User: The target is a PemK-like, MazF-like toxin of a type II toxin-antitoxin system from Halobacteria.

Target sequence: MTRGQLPNRIRRGDVVWVEDPFGFDASDGTDDPDDHPYVIISTDAHPFHGTEYLAMLITTTERDEAIGVQDTDWEYGSLSKPSYISPWTVVTVKDSALFGYQGQLEPIVVDTAVEQLPPYVGL

Starting minibinder: HMTPAEKQARIRELNGISFNKGMPVSRNEAYLDALPASEGRERARVRRAIAGLKGEMAAIKREIRAL

Computed backbone of the complex, before any changes:
């Protein structure tokens, strides 16, 4: 039986599922969190690569500022719904919090998303 | 003559086939990294397997671009 697993090495462009560490789901006792996919944007230059990664949130919410992910933007893999990278939602994810894998995006779409970030932080 | 919807469906299919090749690449790369340098014959075999899978994935990508 083959089951979906994380790749042995997490690399820039990988689209992974991460348990939401910030509690975007209801915190009033409702027990219905939705996990979110994230695209890994960091490389092995990250000082804790292998244990921690920088990632950008992916949602189904279309916004002018978000980077739409087209079917041709994948090296391999896919998401079943229209998906958008949110360059303003950058988080550190722990390797131990990753639990699902969707594939890898082409470098050019990751570059496009990352290039949105400097203005957001004053550059 | 494919419609835009049929092209999109074919691209998703091809990306799925390529996903099944990318996972073995990842596993073989990790296995290769763990092999001692003294295992030259096995290291060479694993490198060839990785190259073969990557070649198939590159061919799939060329097919997608031709649609």
């Amino acid at each position: 039986m083959t089951r979906g697993q994380l790749p042995n090495r997490i690399r820039r462009g990988d689209v992974v599922w991460v348990e939401d560490p910030f509690g975007f789901d209801a915190s009033d006792g409702t027990d219905d969190p939705d996990d979110h996919p994230y695209v890994i944007i960091s490389t092995d230059a990250h000082p804790f690569h292998g244990t921690e990664y920088l990632a950008m949130l992916i949602t189904t919410t279309e916004r002018d500022e978000a980077i739409g992910v087209q079917d041709t933007d994948w090296e391999y893999g896919s998401l079943s719904k229209p998906s958008y990278i949110s360059p303003w939602t950058v988080v550190t994810v722990k390797d131990s919090a990753l639990f699902g894998y969707q594939g890898q995006l082409e470098p050019i779409v990751v570059d496009t998303a990352v290039e949105q970030l400097p203005p957001y932080v004053g550059l | 003559h494919m419609t835009p919807a049929e092209k999109q469906a074919r691209i998703r299919e091809l990306n799925g086939i390529s996903f099944n090749k990318g996972m073995p690449v990842s596993r073989n790369e990790a296995y290769l990294d763990a092999l001692p340098a003294s295992e030259g014959r096995e290291r060479a075999r694993v490198r060839r397997a990785i190259a073969g899978l990557k070649g198939e994935m590159a061919a799939i990508k060329r097919e997608i671009r031709a649609l």

All structures and outcomes here are computed predictions, not measurements.

Does the binder swap R41E do anything to binding at all?

Expert: Not really, it's predicted to be neutral. Neither side chain at this helix 2 position keeps contact with the target. The starting design remains the incumbent, the best so far.

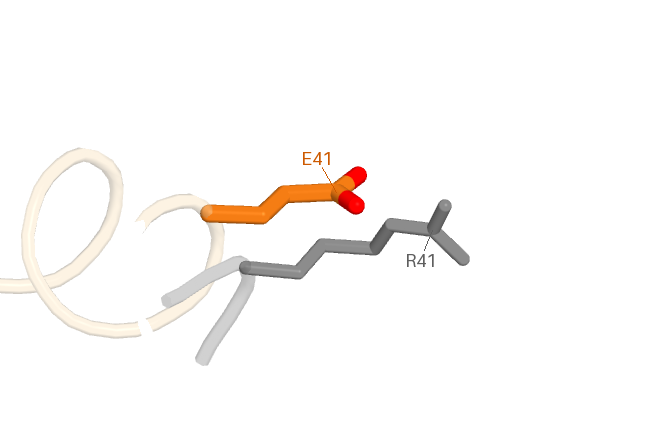
R41E, with no target residue near enough to draw; close-ups show old side chains in gray, new ones in orange and target residues in blue. Throughout, dashed lines are the polar contacts of just the one model drawn; only those that persist from model to model count as bonds in the text.

User: Can you say whether E29V with M57F damages the interface?

Expert: Yes, predicted binding suffers. Binder E29 on helix 1 forms a salt bridge with target R11, and binder M57 on helix 2 rests against target Y76. The candidate cannot be placed reliably, and neither swap can be blamed alone.

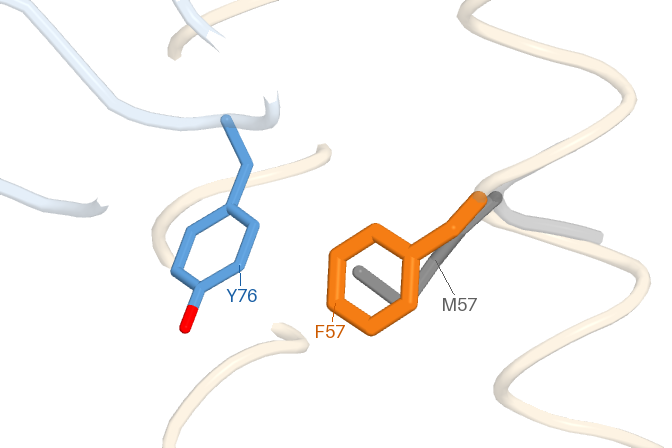
M57F laid onto the incumbent's pose, beside target Y76.

User: Does S18I disrupt association with the target?

Expert: Yes, modelled association is disrupted. This helix 1 serine lies against target Y76. Branched isoleucine may crowd it, though the candidate's pose is too uncertain to tell.

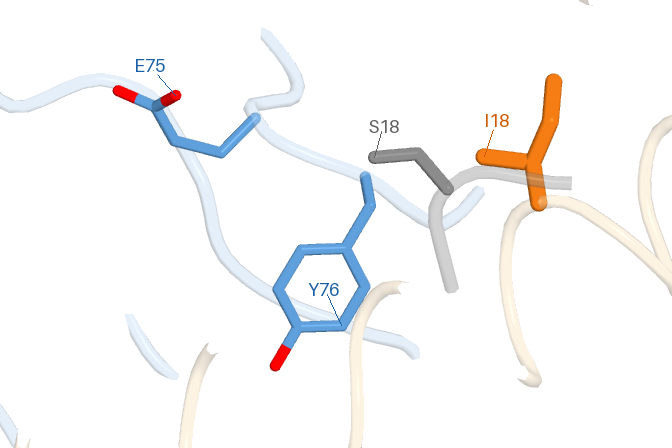
S18I beside target E75 and Y76.

User: What is the expected affinity change for S18K with F19S?

Expert: A decrease is expected. Binder F19 on helix 1 covers target Y76, G77, Y101, Q102 and G103, which serine probably cannot do. But no dependable pose emerges, and the lysine may also contribute.

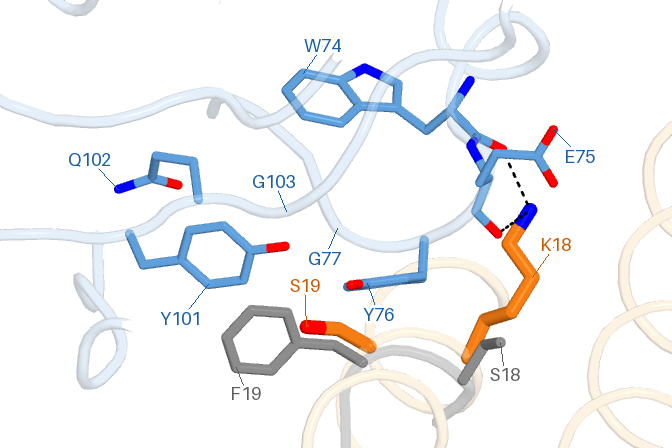
S18K and F19S near target Y76, G77 and Y101 to G103.

User: Does R27I with I64E improve or worsen binding?

Expert: It worsens predicted binding. Binder R27 on helix 1 only grazes target N8, as binder I64 on helix 2 does target T72. The candidate's placement is uncertain, and such faint contacts don't explain the loss.

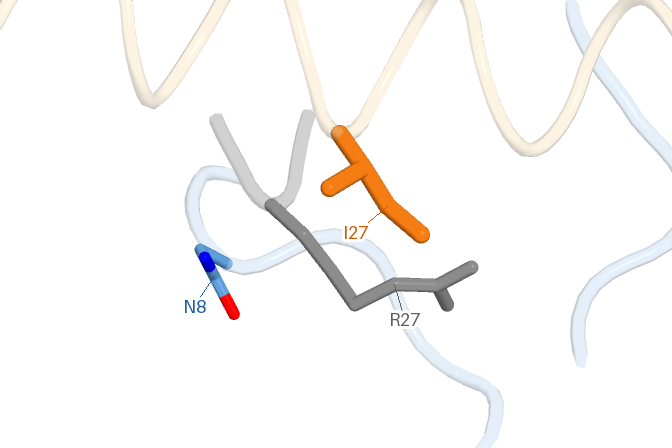
R27I beside target N8.

User: Does I64V do anything to binding?

Expert: Yes, it strengthens predicted binding, and this candidate becomes the incumbent. The smaller valine stays hydrophobic and brushes target T72 just as isoleucine does, so the contacts leave the gain unexplained.

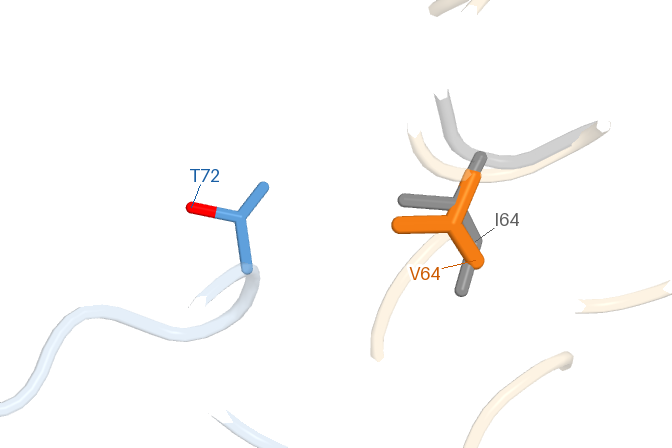
I64V beside target T72.

User: Would you be able to tell me whether P24R with N28L damages the interface?

Expert: No, predicted binding benefits, and both swaps join I64V in the incumbent. Neither position steadily touches the target, before or after. Replacing proline and asparagine may stabilize helix 1, but neither swap is tested alone.

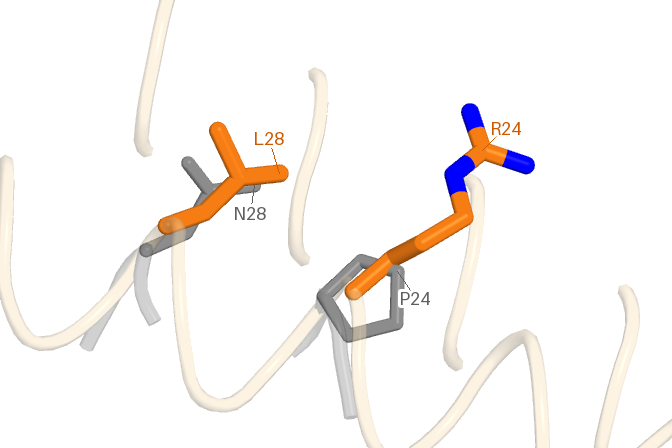
P24R and N28L, with no target residue near enough to draw.

User: Does R12K disrupt association?

Expert: Yes, it is predicted to. Binder R12 on helix 1 lies against target D71, forms a salt bridge with it and hydrogen bonds to the target L79 backbone. Here lysine keeps only the backbone bond, and binder N15 loses its packing against target Y76. Releasing D71 plausibly accounts for the cost.

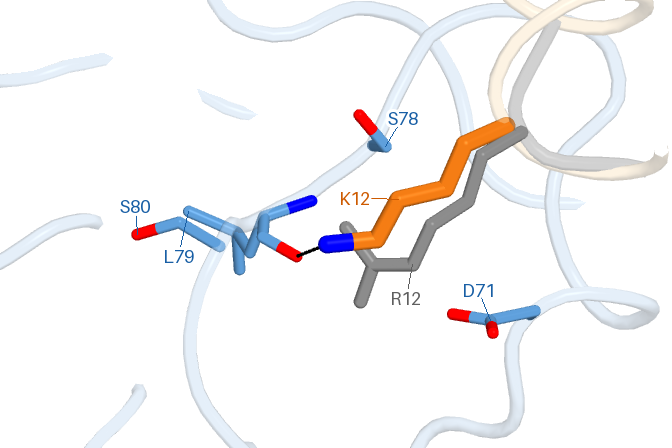
R12K near target D71 and L79.

User: What affinity change is expected for S18I on this newer incumbent?

Expert: A predicted decrease. Serine only skims target E75 and Y76 here, while isoleucine presses against Y76 and the binder shifts. Binder A30, D33 and K61 gain contacts with target R9, R11 and E75 respectively, but binder Q8 loses its hydrogen bond to target D71, and binder I11 and R12 stop packing there. The trade appears unfavorable.

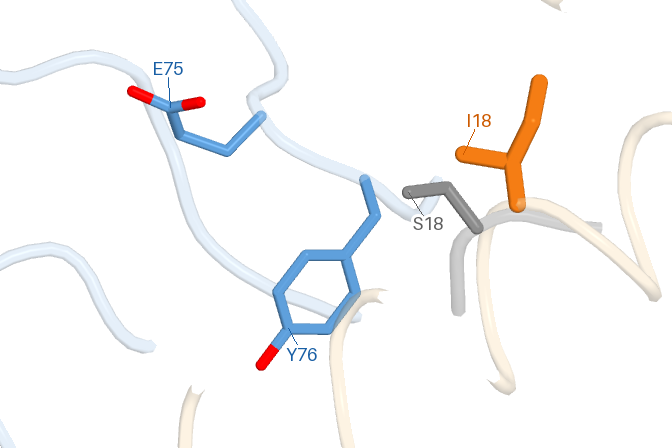
S18I with target E75 and Y76.

User: Can you tell me whether K61W improves or worsens binding?

Expert: It greatly worsens predicted binding. Binder K61 on helix 2 hydrogen bonds to the target backbone at T72 and W74 and pairs with target E106. Bulky, uncharged tryptophan is unlikely to reproduce that network, and no reliable pose results.

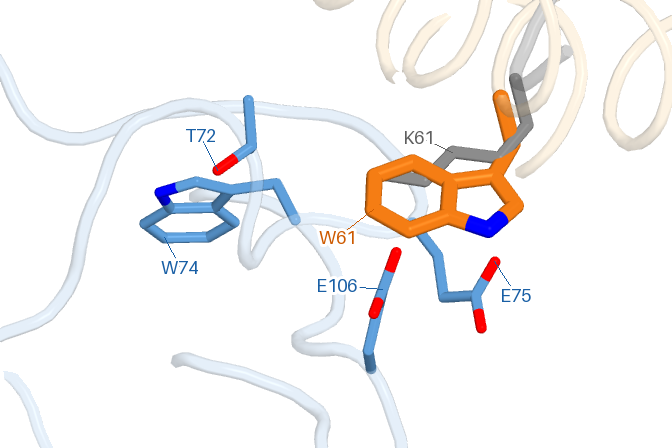
K61W laid onto the incumbent's pose, near target T72, W74 and E106.

User: Does R12N affect binding at all?

Expert: Yes, it sharply weakens modelled binding. The pose is unresolved, but neutral asparagine cannot form arginine's salt bridge with target D71 and is probably too short to reach target L79.

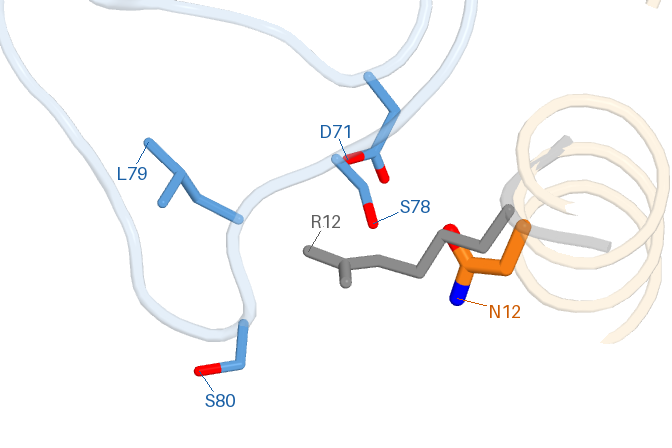
R12N laid onto the incumbent's pose, near target D71 and L79.

User: Could you tell me whether D33W damages the interface?

Expert: Yes, predicted binding suffers badly. Binder D33 on helix 1 pairs with positively charged target R9. Trading its charge for a large ring may be why the candidate finds no convincing placement.

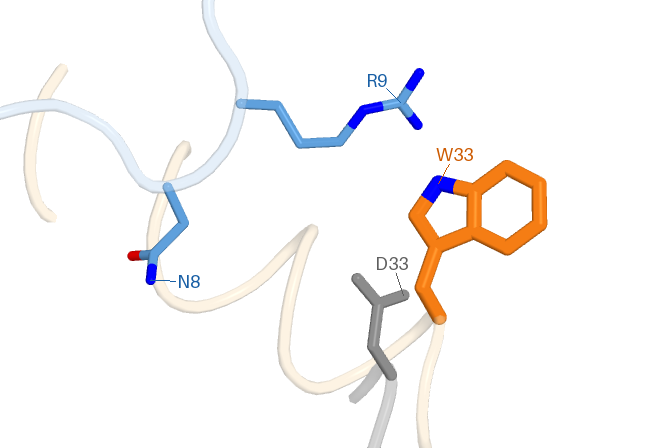
D33W beside target N8 and R9.

User: Does S26W disrupt the binder's association?

Expert: Yes, predicted association is severely disrupted. Binder S26 on helix 1 tucks against target P7 and hydrogen bonds to the target N8 backbone. Tryptophan probably cannot fit so near that loop, although there is no trustworthy pose to confirm it.

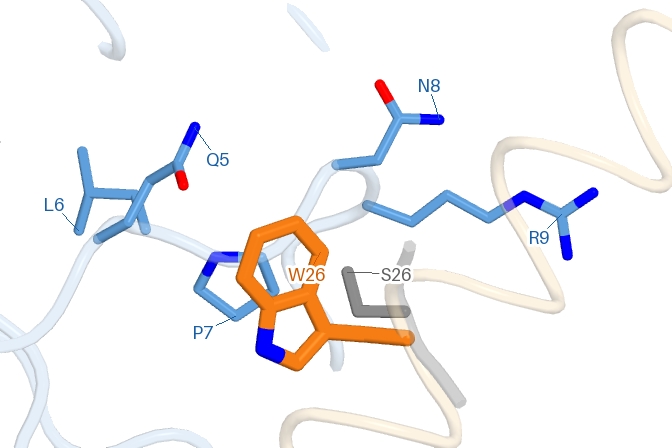
S26W beside target Q5 to R9.

User: What is the expected affinity change for G22F?

Expert: A large increase is expected, making this candidate the incumbent. Glycine at this helix 1 position makes no lasting contact, whereas phenylalanine nestles against target P7, R11, Y76 and Y101. Its ring seems to fill vacant space lined by proline, arginine and aromatics, all good partners for it. Binder D33 also gains a hydrogen bond to target N8.

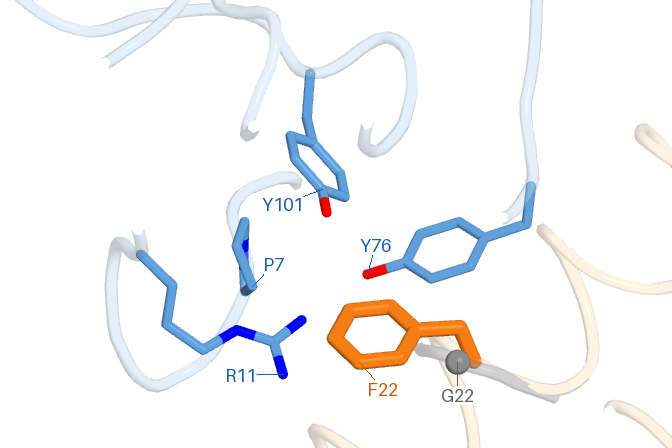
G22F among target P7, R11, Y76 and Y101.

User: Does S18L improve or worsen binding?

Expert: It makes predicted binding far worse. Leucine leans on target Y76, which serine only grazes, while binder M57 loses its contact there. Binder K61 trades a backbone bond at target T72 for one at E75, and binder R65 loses its salt bridge to target E106. The added bulk seems to unsettle helix 2.

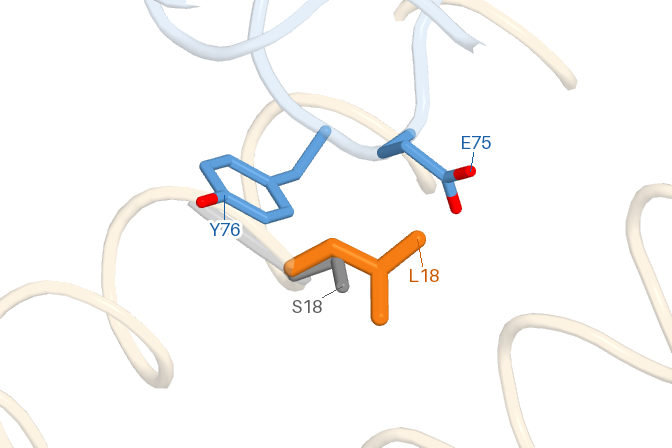
S18L beside target E75 and Y76.

User: Does F22Y with R65N do anything to binding?

Expert: Not really, the prediction is neutral, so the incumbent stays. Tyrosine keeps the packing against target R11, Y76 and Y101 and adds a hydrogen bond to R11, but loses target P7. Asparagine gives up the salt bridge to target E106. The effects may each be small, or may cancel.

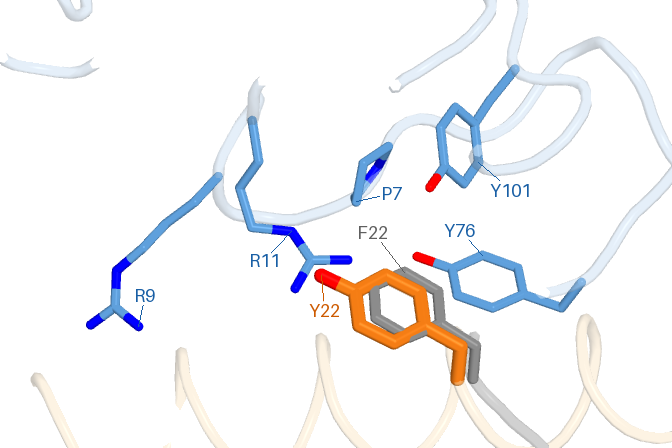
F22Y among target P7, R11, Y76 and Y101.

User: Can you say whether R12I with F19N damages the interface?

Expert: Yes, binding is predicted to suffer. Isoleucine still touches target D71 but lacks the salt bridge and the bond to target L79. Asparagine keeps target Y76 and G77 but loses Y101 to G103. Either swap could be responsible, and a new contact from binder M23 to target P7 doesn't compensate.

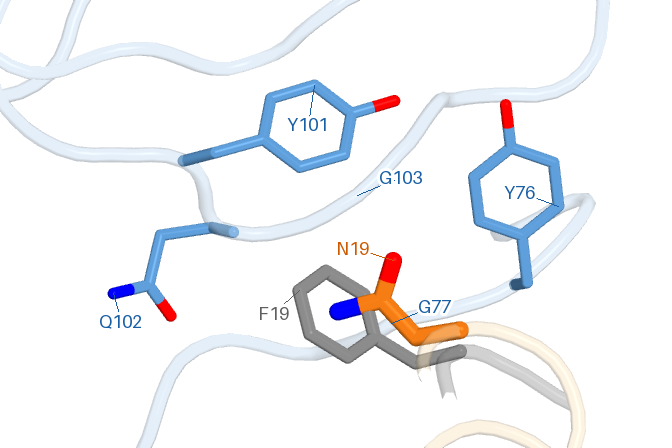
F19N near target Y76, G77 and Y101 to G103.

User: Does R12K with D33E disrupt association?

Expert: No, modelled association is essentially unaffected, and the incumbent stays. Glutamate preserves aspartate's bonds to target N8 and R9, and this time lysine keeps arginine's contacts with target D71 and L79. That suggests the salt bridge matters more than which residue supplies it. Whether binder F22 or E33 lets lysine keep it is unclear.

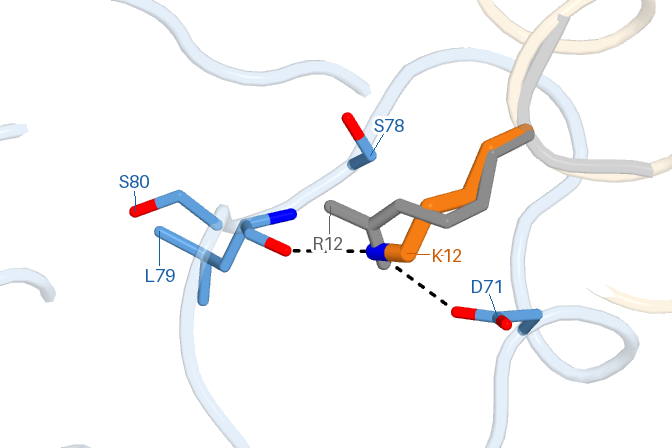
R12K with target D71 and S78 to S80.

User: What affinity change is expected for F19Q?

Expert: A computed decrease. Glutamine holds target Y76 and G77 but loses Y101 to G103, suggesting that spanning both patches takes a broad ring. Binder M23 gains target P7, but binder F22 loses target Y101 and binder D33 loses its bond to target N8.

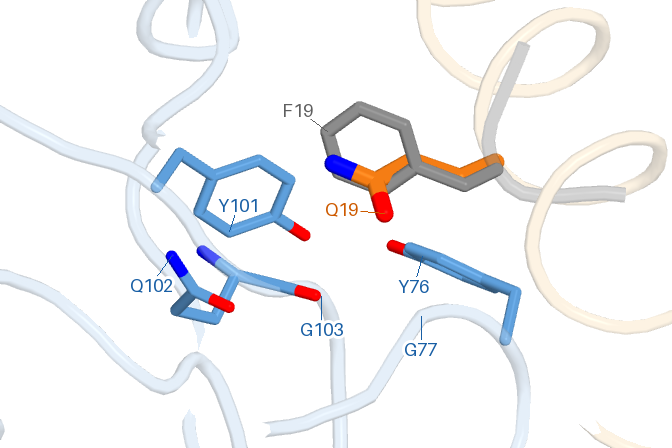
F19Q near target Y76, G77 and Y101 to G103.

User: Which design is best overall?

Expert: The incumbent carrying G22F, P24R, N28L and I64V. Its interface is confidently modelled, and its predicted binding is far better than the starting design's.

Final sequence: HMTPAEKQARIRELNGISFNKFMRVSRLEAYLDALPASEGRERARVRRAIAGLKGEMAAIKREVRAL

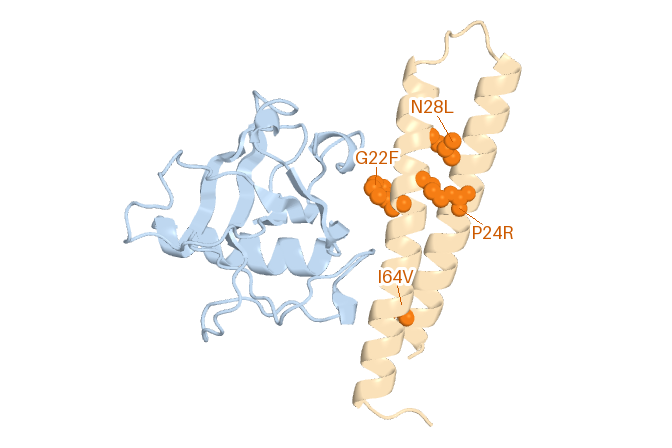
The final complex, with the target pale blue, the binder pale orange and the changed side chains as orange spheres.

User: What does this target want from a binder?

Expert: The predictions favor an aromatic center, with binder F19 spanning target Y76, G77 and Y101 to G103, and binder F22, or perhaps tyrosine, meeting target R11, Y76 and Y101.

Around it they favor complementary charges: a long positive side chain at binder position 12 for target D71, most dependably arginine, an acid at binder 33 for target R9, and lysine at binder 61 for target E106 and the nearby backbone. Binder N15 adds hydrogen bonds to the target backbone at D71 and G77, though no swap tests it. Binder V64 and the R24 and L28 pair are also favored, for reasons the contacts don't reveal.

They argue against removing those charges, replacing F19 with a smaller polar residue, or putting bulk in place of binder S18 or S26. Extra size appears to pay where it fills empty space, and to cost where it displaces existing contacts.